User: The target is sperm-specific class P protein 34 from Rhabditida: MINVDPPTGNYPATGGNSTHNITSESDSRLAFKVKSSNNEHYRVRPVYGFVDAKGKSKLDINRLPGPPKEDKIVIQYAEVPAEETDPMAPFKAGAQQGEIIVKLIAA

The starting antibody Fv is: VH: EVQLQQSGPELVKPGASVKVSCKASGYRSTIGNIYWVKQNHGESLEWIAYIKSFNGEAFYNQKFQGKATVTLDKSSSTAFMHLNSLTSEDSAVYYCARLIFDGSFWGQGTLVTVSA VL: QAVVTQESALTTSPGETVTLTCRSSTGTITTDYMPNWVQEKPDHLFSGLIGVLNERAPGVPARFSGSLTGDKAVLTITGAQTEDEAIYFCALRTPKFAVFGGGTKLTVL

A model of the two together, with the target as the first chain:
């Protein structure tokens, strides 16, 4: 279980940035993976990462210039052991346990 | 690679109950959120129930309220579906599945045959 | 509860582009319904093809693509192959429920 704050990204169509906190309610350490519905106009950092049990992690989103549009990112997550060093590992194995959607609005 | 392994076929009489299991294996044997699906005679699919792995909260298709009960045991990485008061209309193949952003994973199916 | 409608059957030929559609009785299919596409081949072999945000599953050929067009979800097979003969299901879901379409039987002659 994760939450994202702010829960939406708002940008000028000409470009902009936002920073979001991924907050975990899990008693387990999580890995996460970020996907965008519009890879042409959005860059995310990081694409893969970890969030500690009951912790926070930052997600930066950069909007490139383009036409006004509503898009989304999807953040998938999976429990990982404390010793896991590769945040891609659970996703390569298909072990995703859940996901959350963040709307991206460019006007 | 995560896989879903279902319990074997069941042949039962009308009025009986069955419990179908769905065990996840692979990365840490982690079980995710599980959908239960009935494949009807004409090959149509009906959603039965959905159970969240985080807290065990279950949601049911209204058609299956009172018929199906789903549970999840995180320690064994196994989800269960209990079907009660079986009739010939319950004869079908039952699947567990994970519907995720990269597609879906399906169990192999459990044939339930209700015969007098 | 929503009713999801698909073509019952379609016929195509190898190399042709075929479009399968999926409609909801509740209105326009948006990404909030998280549409998925599933292929069933003989012996009840289910394979997830297209996930949420029209993401193609690992190992699925590039000829399969998903989209939202008008009020519906669409699966397009660009350059159909004989092995694409199968039943294709559209599934819509929210965090609490799922609904399947009746499935489209695709014949490739």
């Amino acid at each position: 279980m994760i939450n994202v704050d702010p829960p939406t990204g708002n940008y000028p169509a000409t470009g902009g940035n936002s920073t979001h906190n991924i907050t975990s309610e899990s008693d387990s350490r999580l890995a996460f993976k970020v996907k965008s519905s519009n890879n042409e106009h959005y860059r995310v950092r990081p694409v893969y990462g970890f969030v500690d049990a009951k912790g926070k992690s930052k997600l930066d989103i950069n909007r490139l210039p383009g036409p006004p549009k509503e898009d989304k990112i999807v953040i998938q997550y999976a429990e990982v052991p404390a010793e896991e060093t590769d945040p891609m590992a659970p996703f390569k194995a298909g072990a995703q346990q859940g996901e959350i959607i963040v709307k991206l609005i460019a006007a | 690679e995560v896989q879903l392994q279902q319990s074997g076929p069941e042949l039962v009489k009308p009025g009986a109950s069955v419990k179908v299991s769905c065990k996840a294996s692979g990365y840490r044997s982690t079980i995710g959120n599980i959908y239960w699906v009935k494949q009807n005679h004409g090959e149509s699919l009906e959603w039965i129930a959905y159970i969240k792995s985080f807290n065990g909260e279950a949601f049911y298709n209204q058609k299956f309220q009172g018929k199906a009960t789903v549970t999840l045991d995180k320690s064994s990485s196994t989800a269960f579906m209990h079907l009660n008061s079986l009739t010939s209309e319950d004869s079908a193949v039952y699947y567990c599945a994970r519907l995720i952003f990269d597609g879906s994973f399906w169990g192999q199916g459990t044939l339930v045959t209700v015969s007098a | 509860q929503a009713v999801v409608t698909q073509e019952s059957a379609l016929t195509t030929s190898p190399g042709e582009t075929v479009t399968l559609t999926c409609r909801s009785s509740t209105g326009t299919i948006t990404t909030d319904y998280m549409p998925n596409w599933v292929q069933e081949k003989p012996d009840h072999l289910f394979s997830g093809l297209i996930g949420v945000l029209n993401e193609r599953a690992p190992g699925v050929p590039a000829r399969f693509s998903g989209s939202l067009t008008g009020d519906k979800a669409v699966l397009t097979i660009t350059g159909a192959q004989t092995e694409d003969e199968a039943i294709y299901f559209c599934a819509l879901r929210t965090p609490k429920f799922a609904v399947f379409g009746g499935g489209t039987k695709l014949t490739v002659l």

Where does it sit?

Model: Every structure and outcome here is a computed prediction, not a measurement, and numbering runs sequentially along each chain. Heavy CDR3 lies on target strands bearing Lys33, Lys35, Val74, Gln76 and Glu99. Heavy CDR1 reaches the target's Pro81 to Ala95 stretch, and the light chain meets target Lys72.

User: The first step puts tyrosine in place of heavy Ile31, which only grazes target Gln97. Improvement or liability?

Model: A large predicted liability, with no reliable pose. The ring may be too bulky here. Isoleucine stays.

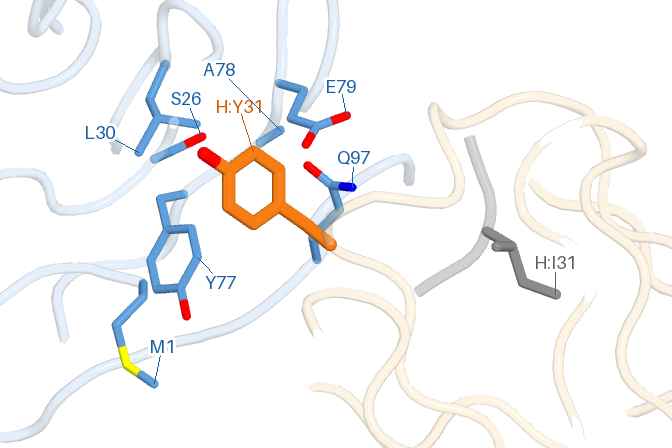
Tyrosine in place of heavy Ile31, overlaid on the earlier pose near target Glu79 and Gln97, with the old side chain gray, the new orange and target residues blue. In every panel, a dashed line is a polar contact in that particular model; the text counts only contacts that most of the models share.

User: Heavy Thr30 rests on target Gln97, and light Asp32 pairs with target Lys72. Are glutamine and tryptophan in their respective places worth synthesizing?

Model: No, the variant is predicted to bind worse. Glutamine hydrogen-bonds to target Glu79's backbone, and tryptophan lies against target Lys72 and Lys103. Losing a salt bridge may hurt, but either mutation could be responsible.

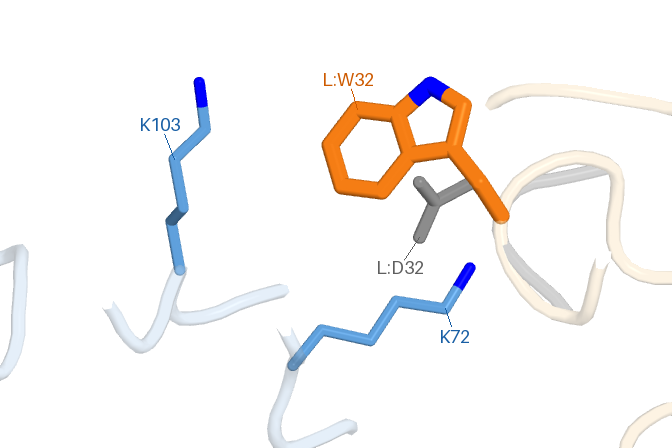
Tryptophan in place of light Asp32 near target Lys72 and Lys103, with the old binder overlaid on the new pose.

User: Heavy Phe101 contacts target Val74, Gln76 and Glu99. Heavy Asp102 pairs with target Lys33 and Lys35 and hydrogen-bonds to Gln96. Would threonine at 101 with glutamate at 102 hurt?

Model: No, they are expected to help, and both are carried forward. Threonine hydrogen-bonds to target Gln96 and Glu99, including a bond from its backbone to Gln96. Glutamate keeps both salt bridges and bonds to target Gln76. A smaller residue may let the loop settle closer, though this step cannot divide the credit.

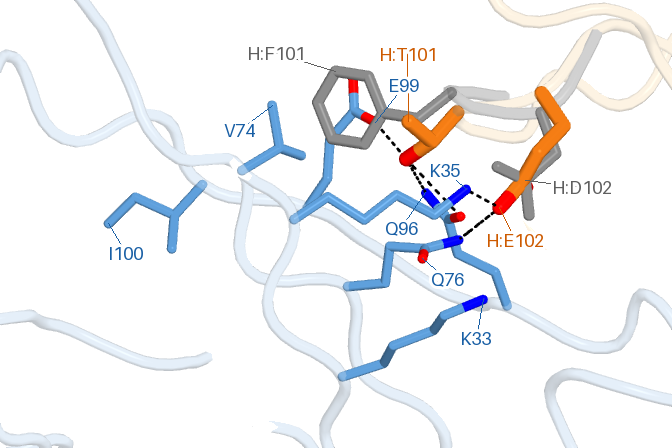
Threonine and glutamate in place of heavy Phe101 and Asp102, near target Lys33, Lys35, Gln76, Gln96 and Glu99.

User: Heavy Phe105 touches target Gly94, and light Asp32 now pairs with target Lys103. True or false: tyrosine and glutamate in their respective places weaken binding.

Model: False, predicted binding barely shifts, and neither is kept. Tyrosine still touches Gly94, while glutamate loses the salt bridge, suggesting that bridge is dispensable.

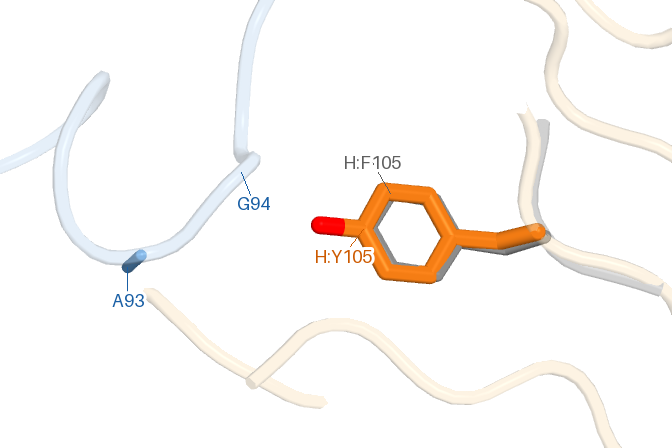
Tyrosine in place of heavy Phe105, near target Ala93 and Gly94.

User: Verdict on tyrosine in place of heavy Ser29 with leucine in place of light Thr30? Neither old residue has a steady contact.

Model: Predicted beneficial, and both join the best design so far. Tyrosine settles against target Val80, Pro90, Ala93 and Ala95, a nonpolar patch that plausibly suits a ring. Leucine only brushes target Lys72. Nearby, heavy Thr30 gains a hydrogen bond to target Glu79.

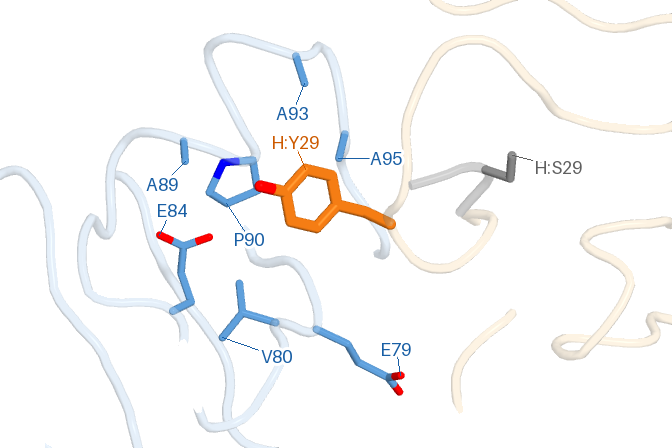
Tyrosine in place of heavy Ser29 near target Val80, Pro90, Ala93 and Ala95, with the old binder overlaid on the new pose.

User: Heavy Leu99 has no steady contact. Does phenylalanine in its place gain affinity?

Model: No, predicted affinity is about the same, so leucine stays. The ring hardly reaches target Gln96, so it probably adds little interface.

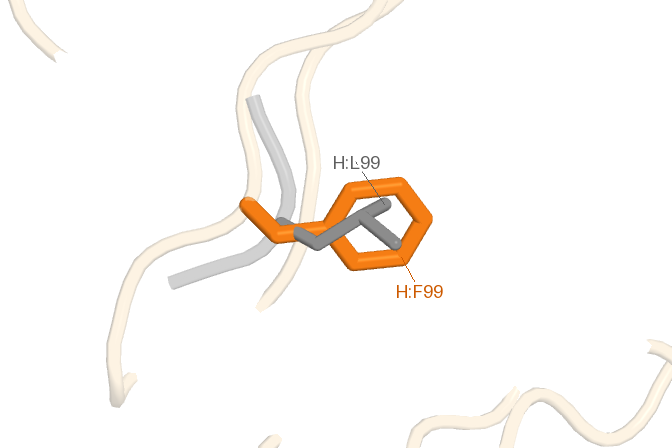
Phenylalanine in place of heavy Leu99, with no target residue close enough to draw.

User: Heavy Tyr29 covers the nonpolar patch, and heavy Thr101 bonds to target Gln96 and Glu99. Does restoring serine and phenylalanine help or harm?

Model: It does great harm to predicted binding. Serine leaves the patch, and phenylalanine contacts target Lys35, Val74 and Gln76 but loses the Gln96 bonds. Both losses may contribute.

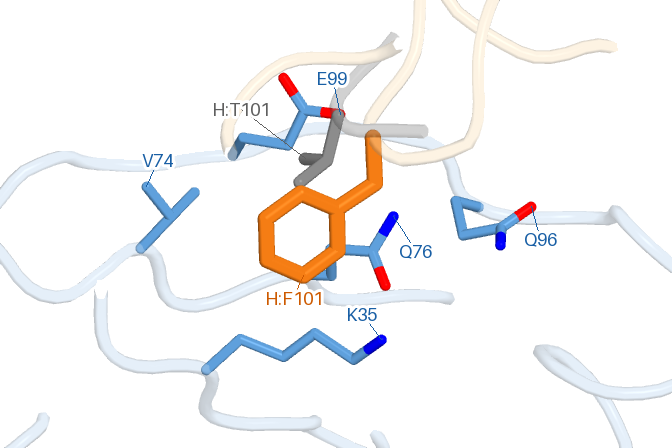
Phenylalanine in place of heavy Thr101, near target Lys35, Val74, Gln76, Gln96 and Glu99.

User: Heavy Ser53 hydrogen-bonds to target Gln97, and light Leu53 lies across target Lys35, Ser36, Ser37, Lys72 and Val74. Are glutamate and threonine in their respective places worth making?

Model: No, predicted binding is far worse, and no trustworthy pose emerges. Glutamate could crowd Gln97, or threonine could cover too little strand surface, but the two cannot be separated.

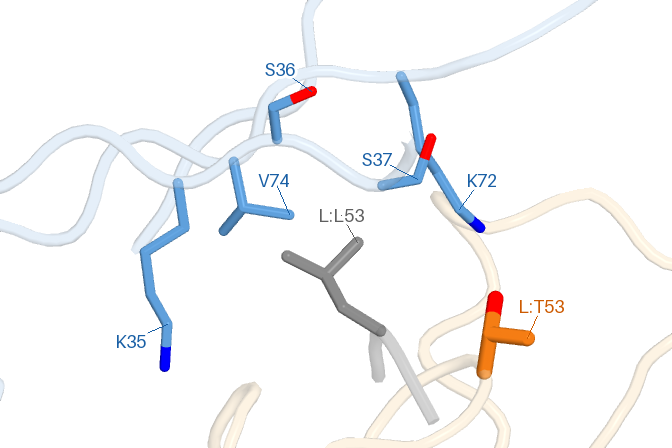
Threonine in place of light Leu53, overlaid on the earlier pose near target Lys35, Ser37, Lys72 and Val74.

User: Heavy Thr30 bonds to target Glu79, and light Arg93 pairs with target Glu99. Would isoleucine and phenylalanine in their respective places hurt?

Model: Yes, a large loss is predicted. Isoleucine rests on target Gln97, and phenylalanine finds no lasting contact. Each target glutamate loses a polar partner, a likely cost.

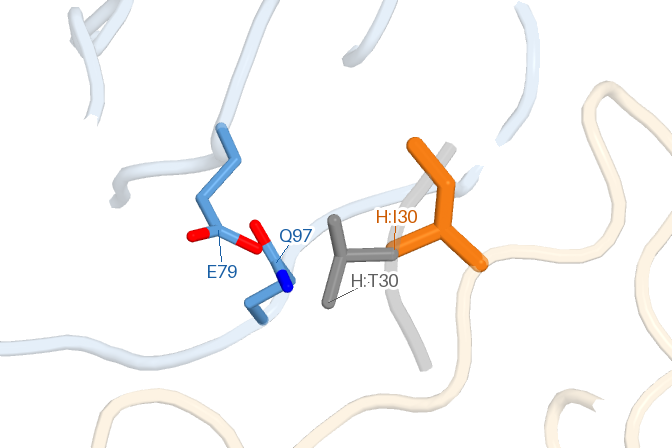
Isoleucine in place of heavy Thr30, near target Glu79 and Gln97.

User: True or false: phenylalanine alone in place of heavy Thr101, the partner of target Gln96 and Glu99, weakens binding.

Model: True, in the prediction. The ring contacts target Lys33, Lys35, Val74 and Gln76, while heavy Glu102 loses its links to Lys35 and Gln76, suggesting crowding. The drop is smaller than when serine also replaces heavy Tyr29, so that tyrosine probably matters too.

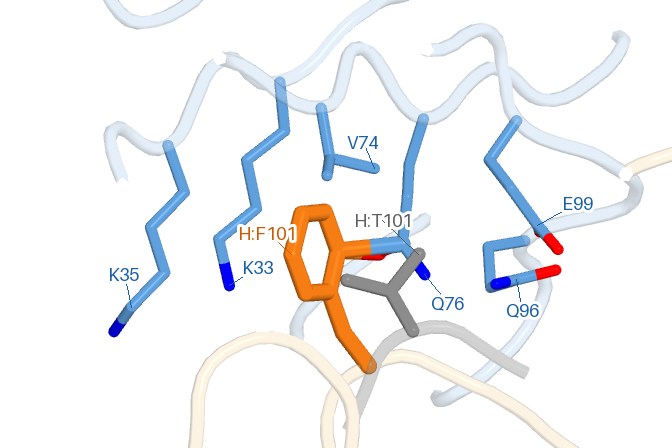
Phenylalanine in place of heavy Thr101, near target Lys33, Lys35, Val74 and Gln76.

User: Verdict on asparagine in place of heavy Ile31, with its slight touch on target Gln97?

Model: Predicted detrimental. Asparagine grazes Gln97 too, so its own contacts do not explain the loss. Since tyrosine also fares poorly, isoleucine may help shape the loop.

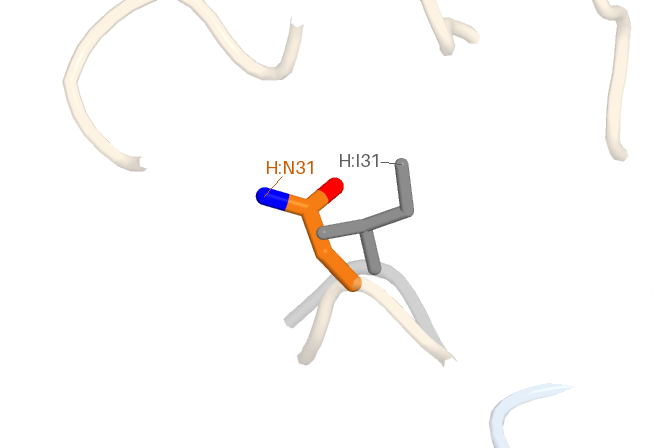
Asparagine in place of heavy Ile31, with no target residue close enough to draw.

User: Does valine in place of heavy Thr101, whose hydroxyl bonds to target Gln96 and Glu99, gain affinity?

Model: No, predicted affinity is essentially unchanged, and threonine stays. Valine keeps the Gln76 contact and the backbone bond to Gln96. Compact shape seems to matter more than the hydroxyl.

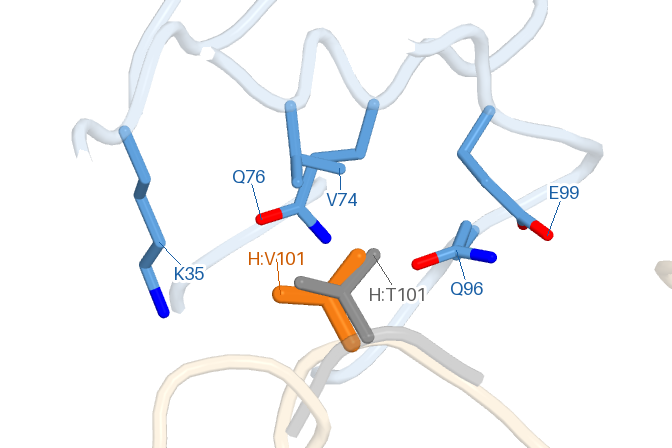
Valine in place of heavy Thr101, near target Gln76, Gln96 and Glu99.

User: Heavy Phe54 lies against target Met1, Glu25 and Ser26. Is leucine in its place an improvement or a liability?

Model: A predicted improvement, giving a new best design so far. Leucine contacts target Leu30, Glu79 and Gln97 instead, and the backbones of heavy Thr30 and Ile31 gain bonds to Gln97. The smaller hydrophobic side chain may let CDR1 draw closer.

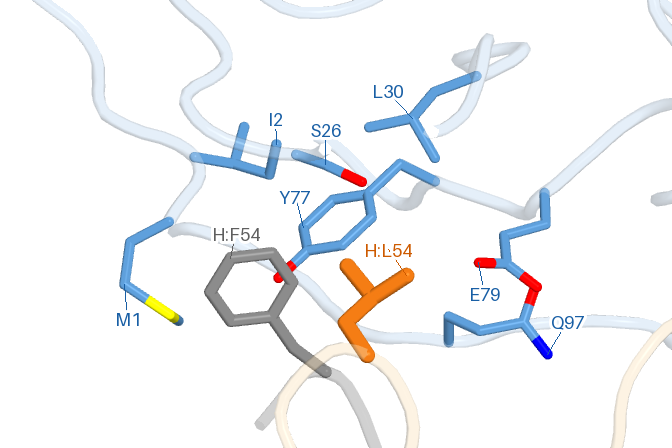
Leucine in place of heavy Phe54, near target Met1, Ser26, Leu30, Glu79 and Gln97.

User: Light Lys96 has no steady contact. Is serine in its place worth synthesizing?

Model: Probably not, as predicted binding looks unchanged. Serine also stays clear of the target.

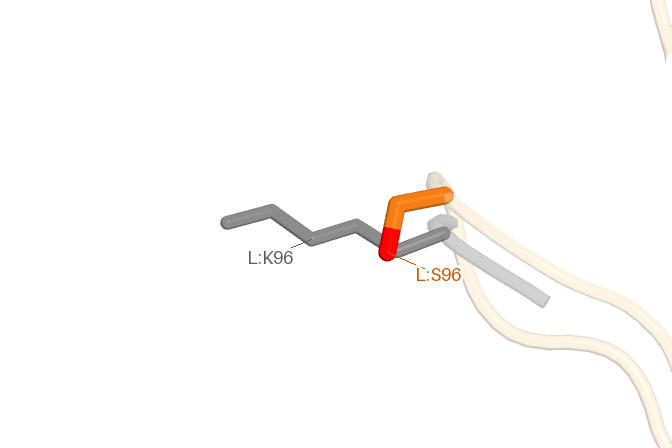
Serine in place of light Lys96, with no target residue close enough to draw.

User: Heavy Tyr29 now bonds to target Glu84 and covers Ala89, Pro90, Ala93 and Ala95. Would leucine in its place hurt?

Model: Yes, it is predicted to. Leucine retains only Ala95, and heavy Arg28 and Thr30 lose target Glu84 and Glu79. Hydrophobicity alone seems insufficient without tyrosine's reach and hydroxyl.

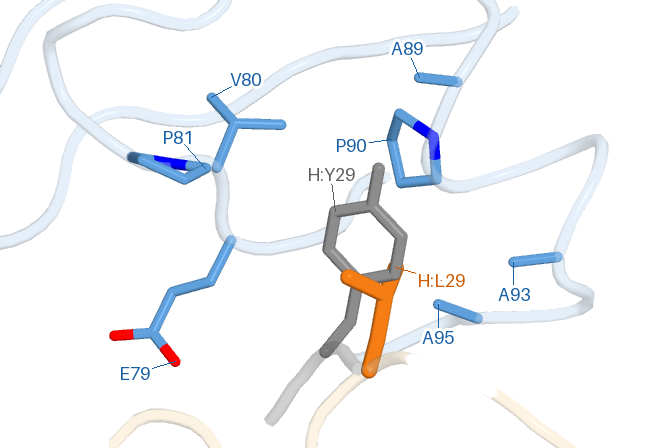
Leucine in place of heavy Tyr29, near target Ala89, Pro90, Ala93 and Ala95.

User: Heavy Glu102 pairs with target Lys35 and bonds to Gln76. True or false: tryptophan in its place weakens binding.

Model: True, it is predicted to be weaker. Tryptophan rests on target Gly94, apparently a poor trade for both polar links.

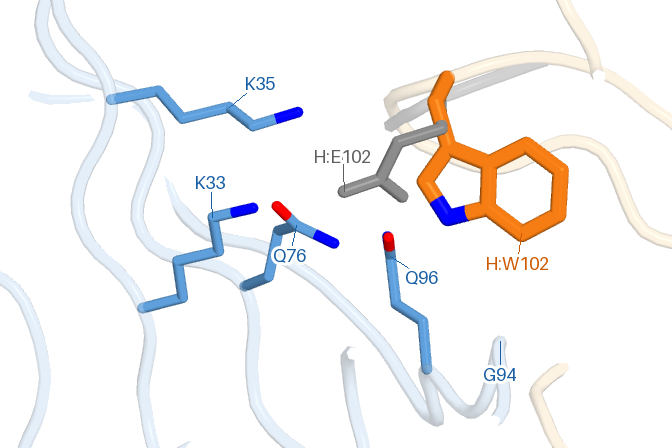
Tryptophan in place of heavy Glu102, near target Lys35, Gln76 and Gly94.

User: Verdict on histidine in place of heavy Arg28, which pairs with target Glu84?

Model: Predicted neutral, so arginine stays. Histidine holds no steady contact, suggesting the salt bridge contributes little.

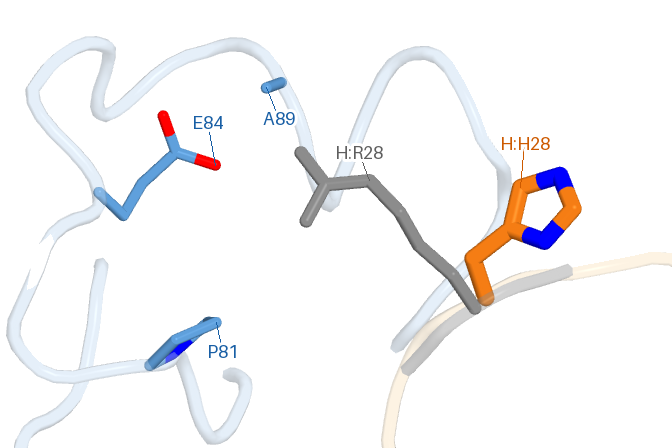
Histidine in place of heavy Arg28, near target Pro81, Glu84 and Ala89.

User: Heavy Tyr29 spans target Glu84 and the nonpolar patch, while light Asn54 has no steady contact. Do leucine and aspartate in their respective places gain affinity?

Model: No, they reduce predicted affinity. Neither holds a contact, and leucine's result on its own makes the missing tyrosine the likely cause.

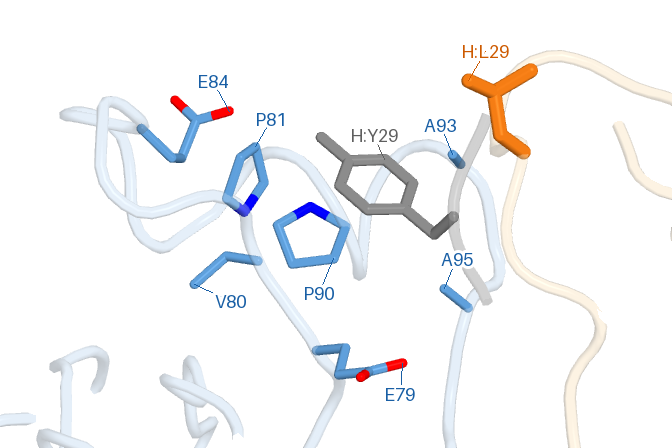
Leucine in place of heavy Tyr29, near target Glu84, Pro90, Ala93 and Ala95.

User: Which design is best overall?

Model: The one carrying heavy Tyr29, Leu54, Thr101 and Glu102 with light Leu30. It has a confidently modelled interface and is predicted to bind far better than the start: VH: EVQLQQSGPELVKPGASVKVSCKASGYRYTIGNIYWVKQNHGESLEWIAYIKSLNGEAFYNQKFQGKATVTLDKSSSTAFMHLNSLTSEDSAVYYCARLITEGSFWGQGTLVTVSA VL: QAVVTQESALTTSPGETVTLTCRSSTGTILTDYMPNWVQEKPDHLFSGLIGVLNERAPGVPARFSGSLTGDKAVLTITGAQTEDEAIYFCALRTPKFAVFGGGTKLTVL

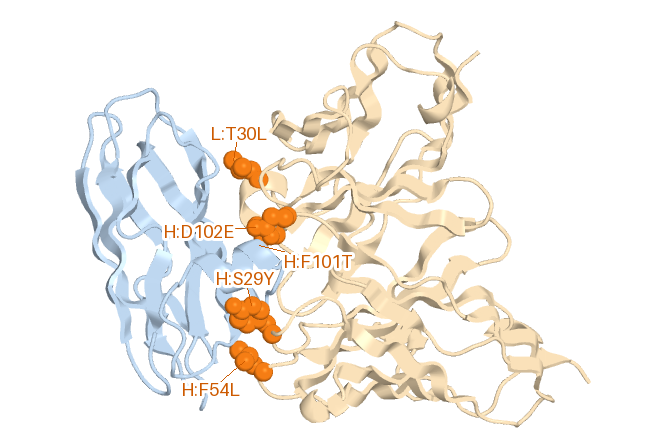
The final complex, with the target pale blue, the binder pale orange and changed side chains as orange spheres.

User: What does this target want from a binder?

Model: The predictions favor tyrosine at heavy 29, covering the target's Ala89 to Ala95 patch and reaching Glu84. They favor leucine over phenylalanine at heavy 54 beside target Leu30 and Gln97, compact threonine or valine at heavy 101 beside target Gln76 and Gln96, and an acid at heavy 102 facing target Lys35. Isoleucine remains preferred at heavy 31.

Heavy Thr30 and light Arg93, partners of target Glu79 and Glu99, look worth keeping, as do heavy Ser53 and light Leu53, though these are only changed in pairs. The predictions argue against bulky rings at heavy 31, 101 and 102, a smaller residue at heavy 29, and leaving the central charges unpaired.